Student: The target is a bacterial Sel1 repeat family protein, or possibly one domain of it: MKTDSMRRLQRDAELGDAVAQFNLGIVYGNRSGEIGYDVEDRRTDAIRWLLRSANQGLPRAQTRLAEIYVDGPGASKDAVKAAAWFLLAAAGEAGARGQTARSGYKRAAAHLTATQIAQAHRRASRWKPKIEEAEKTRAEAPELATVSP

The starting minibinder is: DDDDDDDFDDDDDDDDDDDEDAVRIARSLLSGLSGPSLREAAEVALSRLRSVADRQEALARLPRDPSSRRAILKAYARIHRIRVLIIAIILSL

Computed backbone of the complex, before any changes:
């Protein structure tokens, strides 16, 4: 079953809409039960979309991406990435979401060395937004997108 | 660590003069404070920088002109960098 809402979400995300990219990353992160689509595929697809959204500066995407890195299997270097993304999210958002990001930073940093903490801070401080040219105006996602996808 | 190439841009080593400015600004905002007063002042400074750096009109309506877009994004990134430094101070307390 191909839902119109899912197809629209995919299209908006491809055109650079940061909220659509975030929502699509959430959708991929929650997929289950598909043949040939295991936990690692789900994680990879979620990261792909969340990274685009996070690089556009959406704090919710930065927090979610950091959660995937800190909770993911494997290397401690994912905790450095997580700490950096949590810092960026905490810098950009106040209130409950800001506190969530702060708590995530502390969790990610709990077992990092001083050098790794400095690396996370440097990554966060060097970060620059990569605003995707929202092709919404140019693409004018009108009926032109009726070509079979 | 080849899989993290896209997370953070590594090509900006030469353009980090703004880091020194950001550090100087953060120190100025927090100068002369200690202990609980430092945490409280950092929270106030962060709140003010969010109000200033929350340039909705700038990010939501970036001009087509590449030069103007670049200038706006640089200004945003500079203020955001100061916010990152301040939040890092808060979280170290």

Where does it sit?

Tutor: It lies across the target's helices around A91, R102 and S125, and along the loop from W127 to E133, mainly using its own third helix. All structures and binding outcomes here are computed, not measured.

Student: The binder's R69, in helix 3, forms a salt bridge with target E133. Should I worry that R69I might wreck binding?

Tutor: Yes, predicted binding is far worse, with no reliable placement of the binder. Isoleucine has neither arginine's reach nor its polar tip, which may matter beside this loop.

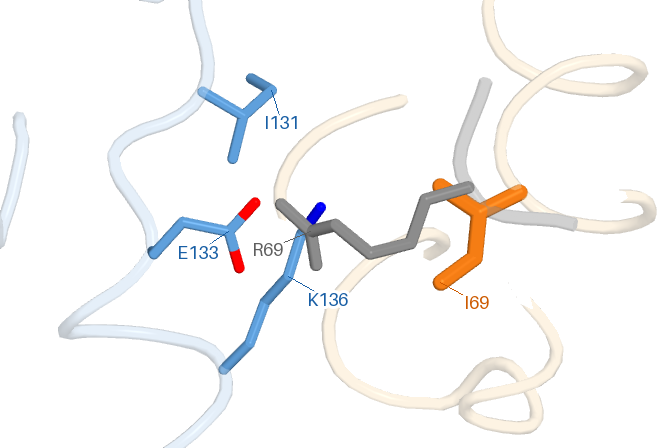
R69I near target I131, E133 and K136, with the old side chain gray, the new one orange and target residues blue. The close-ups each come from a single predicted structure, whose polar contacts are dashed; the description keeps to bonds found in a majority of the models.

Student: Binder D16 in helix 1 has no lasting partner, while L91 in helix 3 rests against target R102 and Y105. Does D16N with L91R outperform the start?

Tutor: No, it is predicted to do far worse, again without a trustworthy pose. A positive charge replacing leucine beside target R102 is a plausible cause, but neither swap is isolated.

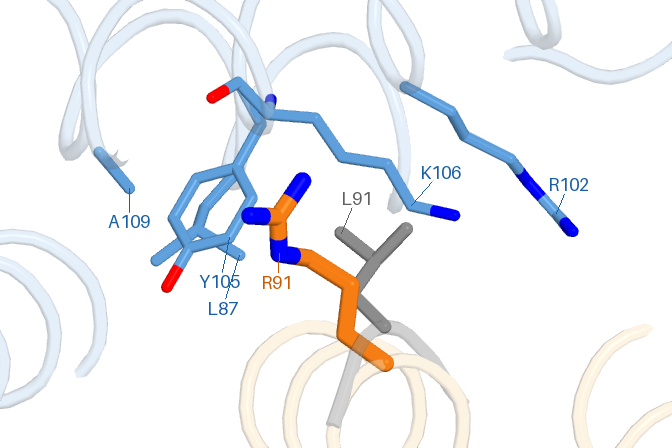
L91R near target R102, Y105 and K106, with the variant overlaid on the earlier pose.

Student: I90 in binder helix 3 only grazes target R102. Does the I90E variant hold on more tightly?

Tutor: Seemingly not; its predicted grip loosens greatly. E90 forms a salt bridge with target R102, but the binder moves and its E43 loses that same partner. The new acid may simply compete with the existing one.

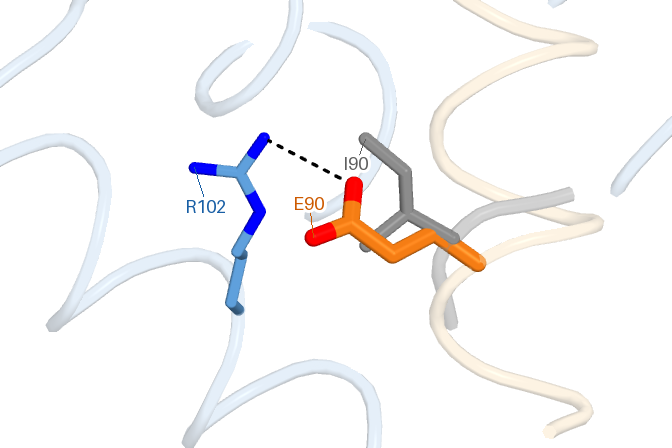
I90E beside target R102.

Student: Then take E43 itself, in helix 2, paired with target R102. Could E43D do harm?

Tutor: Yes, binding is predicted to worsen. The salt bridge survives, but binder R50 loses its hydrogen bonds to the target backbone at A90 and E93. The shorter acid perhaps keeps its partner at the expense of the neighboring fit.

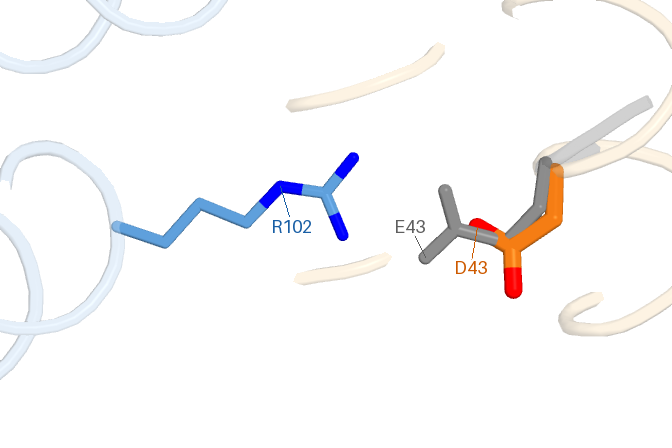
E43D beside target R102.

Student: D1, at the binder's tip, has no consistent target contact. Is it fair to say D1M beats the start?

Tutor: No, predicted performance is on par. Methionine finds no partner either. Binder R83 loses its hydrogen bond to the backbone of target A91, apparently at little cost.

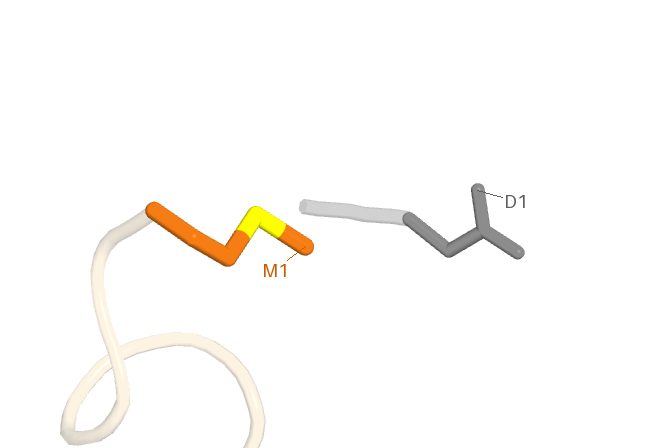
D1M, with the old binder overlaid on the new pose and no target residue close enough to draw.

Student: Binder D15 in helix 1 brushes target K128, and V84 in helix 3 nestles against target A124 and S125. Does D15Y with V84W grip more tightly?

Tutor: No, the modelled grip loosens. Y15 leans on target K128, and W84 additionally reaches target L87 and H121. But the binder repositions, and its R50 again loses the bonds to A90 and E93. Tryptophan may be too bulky here, though the tyrosine could share the blame.

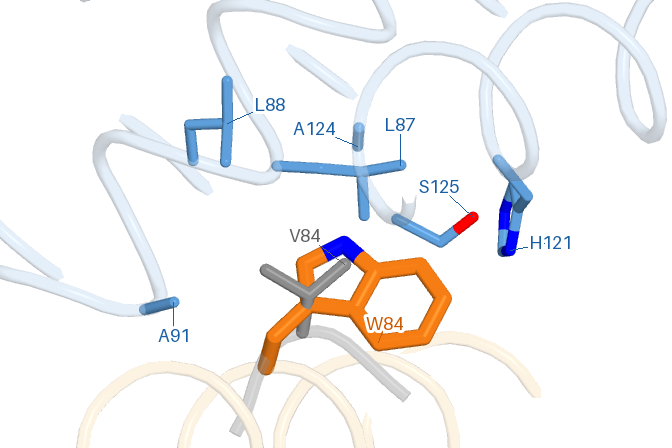
V84W among target L87, H121, A124 and S125.

Student: R83 in binder helix 3 lies against target A91 and hydrogen-bonds to its backbone. Is R83W, together with D1I at the free tip, cause for worry?

Tutor: Yes, predicted binding is far worse. I1 stays unengaged and W83 keeps the A91 contacts, but the binder settles differently, its R50 trading backbone bonds at target A90 and E93 for one at G92. Since the tip tolerates methionine, the large ring is the likelier culprit, though that is unproven.

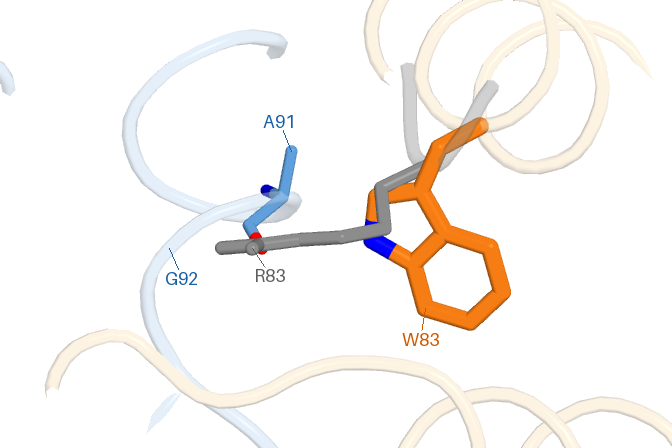
R83W beside target A91 and G92.

Student: Binder R69 pairs with target E133, and I87 in helix 3 fits against target A90, A91 and R102. Does R69K with I87F outperform the start?

Tutor: No, it is predicted to underperform badly. Both new residues keep their partners, yet the binder shifts and its R50 lets go of target A90, E93 and A94. Phenylalanine may crowd the alanines, or lysine may be a poor substitute for arginine. Keeping the charge at 69 does not rescue this pair.

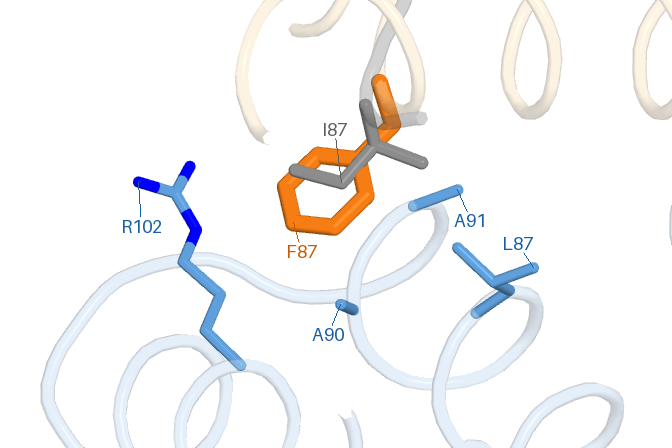
I87F against target A90, A91 and R102.

Student: D7, in the binder's opening loop, touches target L51, Y69 and W85, hydrogen-bonding to the latter two. Does D7V hold on more tightly?

Tutor: Seemingly yes; predicted binding improves, making this the best design so far. The pose changes, with V7 now against target N55 and K130 and binder D6 against target L51. Removing a charge from this very acidic stretch may let it settle more comfortably, but the contacts give no clear explanation.

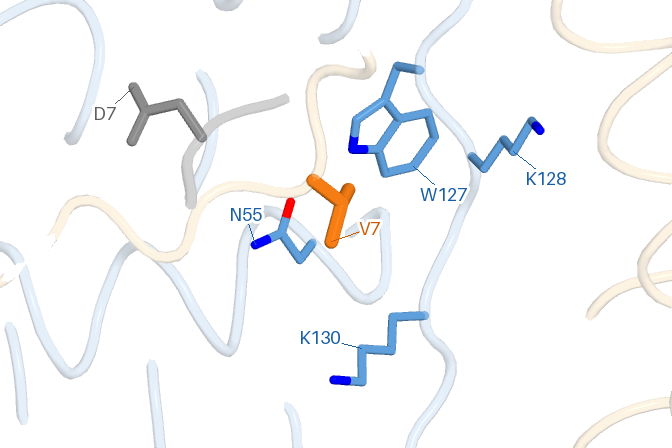
D7V near target N55 and K130, with the old binder overlaid on the new pose.

Student: With V7 kept, binder D6 rests on target L51 and W85, while D2 in the same loop has no regular partner. Might D2I with D6H spoil binding?

Tutor: No, predicted binding stays about level. I2 skims target L51 and K81, H6 skims target K130, and binder F8 loses target A84 and L88. This loop seems to have no single required arrangement. Neither swap is kept.

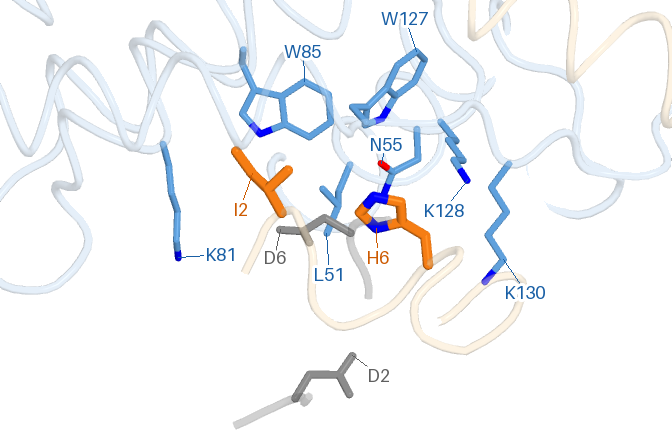
D2I and D6H near target L51, K81, W85 and K130, with the old binder overlaid on the new pose.

Student: E57 in binder helix 2 touches target I131, and R83 still bonds to the backbone of target A91. Does E57R with R83A beat the best design so far?

Tutor: Yes, it is predicted to bind better, and both swaps carry forward. R57 keeps I131 and adds a hydrogen bond to the backbone of target G57. A83 hardly reaches A91, but binder R50 now lies against it, while binder A60 and Y76 gain target I131 and W127, respectively. Arginine's reach, the room left by alanine, or both could be responsible.

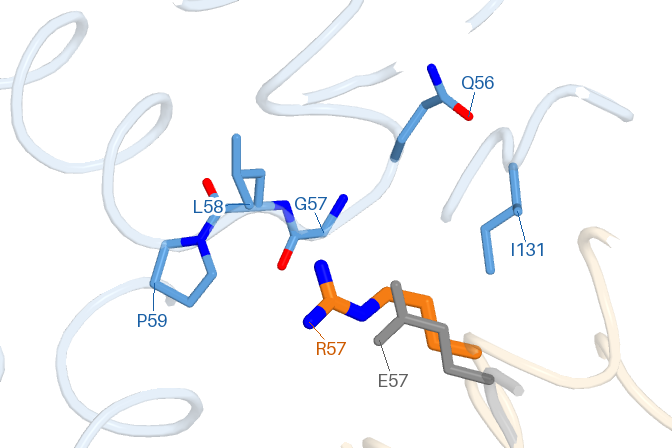
E57R near target G57, P59 and I131.

Student: In this design, binder D15 forms a salt bridge with target K128. Does D15E tighten the hold?

Tutor: Seemingly not; the predicted grip stays similar. Glutamate makes the same bridge, probably because the flexible lysine accommodates either length. D15 stays.

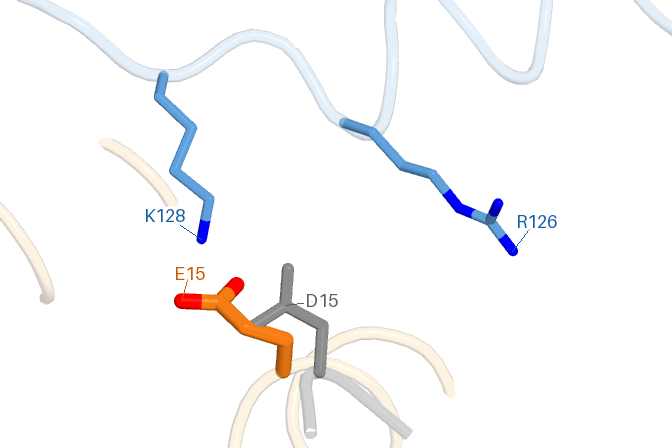
D15E near target R126 and K128.

Student: D11, in the binder's opening loop, is only marginally in contact with target K128. Should D11E worry me?

Tutor: No, it leaves predicted binding essentially alone. E11 has no persistent partner, and there was presumably little to lose. D11 stays too.

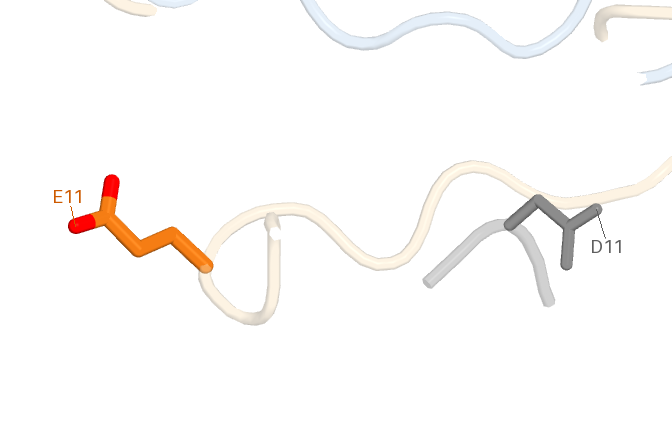
D11E, with the old binder overlaid on the new pose and no target residue near enough to show.

Student: R61 in binder helix 2 lightly touches target D17 and I131 through A134, and L62 in the following loop grazes target E133. Does R61K with L62I outperform the best design so far?

Tutor: No, the prediction is about equal. K61 still skirts the target loop but misses D17, and I62 has no stable contact. Such light contacts probably contribute little, and neither swap is kept.

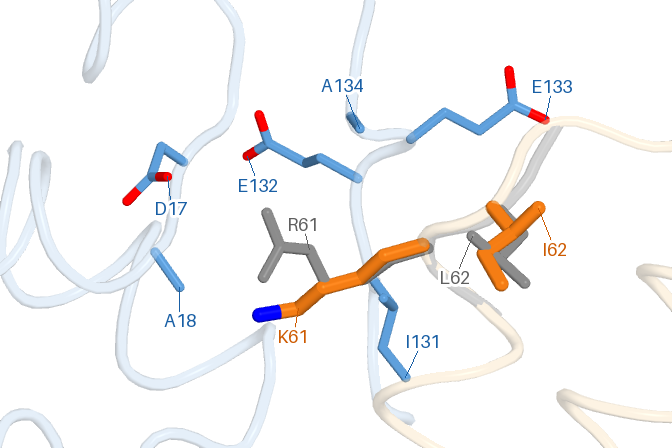
R61K and L62I near target D17 and I131 through A134.

Student: L59 in binder helix 2 has no settled partner, and H80 in helix 3 sits against target L88 and W127. Does L59R with H80T hold on more tightly?

Tutor: Seemingly yes; predicted binding improves, and both are kept. R59 makes no steady contact, T80 retains only W127, and binder R81 comes against target R126 despite their like charges. Smaller threonine might let the helix settle better, but the contacts do not establish that or separate the swaps.

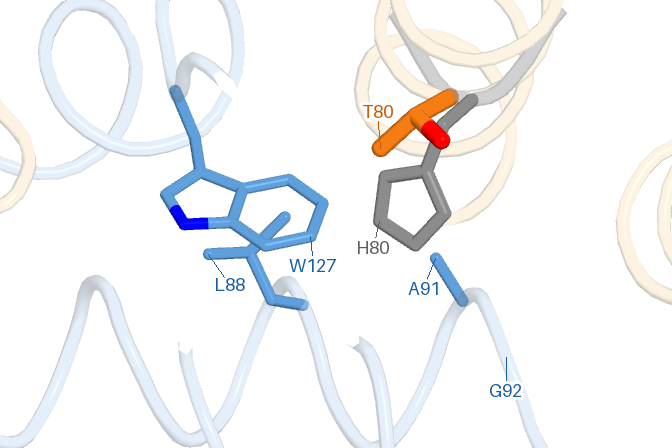
H80T near target L88, A91 and W127.

Student: Which design comes out best overall?

Tutor: That one, carrying D7V, E57R, L59R, H80T and R83A. It is predicted to bind far better than the start, with a confidently modelled interface: DDDDDDVFDDDDDDDDDDDEDAVRIARSLLSGLSGPSLREAAEVALSRLRSVADRQRARARLPRDPSSRRAILKAYARITRIAVLIIAIILSL

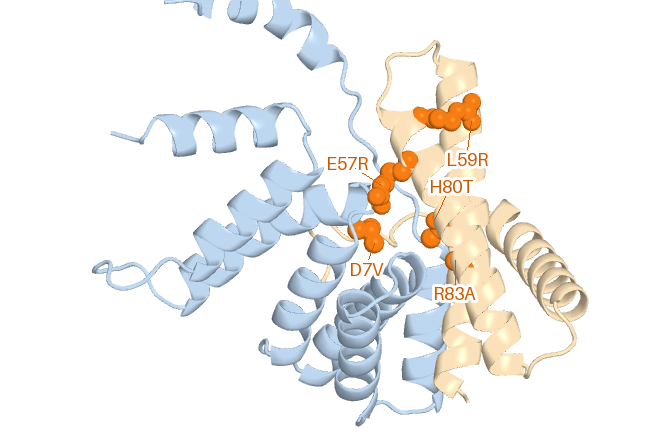
The final complex, with the target pale blue, the binder pale orange and side chains that differ from the start as orange spheres.

Student: So what does this target want from a binder?

Tutor: The predictions favor modest nonpolar side chains along binder helix 3: V84 against target A124 and S125, I87 against A90 and A91, and L91 against R102 and Y105. Binder L73, Y76 and A77 cover the target's W127, P129 and I131. Small residues at binder positions 80 and 83 suit the models, though each arrives with another swap.

Around that core, they favor glutamate at binder 43 for target R102, and arginines at 50, 57 and 69, which all bond to the target backbone in the final model. Binder acids at 15, 16 and 19 meet target K128 and R126, while position 7 does better with valine than aspartate.

They argue against shortening E43, adding a competing acid at 90 or making 69 nonpolar. With less certainty, since these come in pairs, they also disfavor arginine at 91 and large rings at 83, 84 or 87. Several variants with poorer predicted binding gain contacts while disturbing binder R50, so judge each new contact by what it displaces.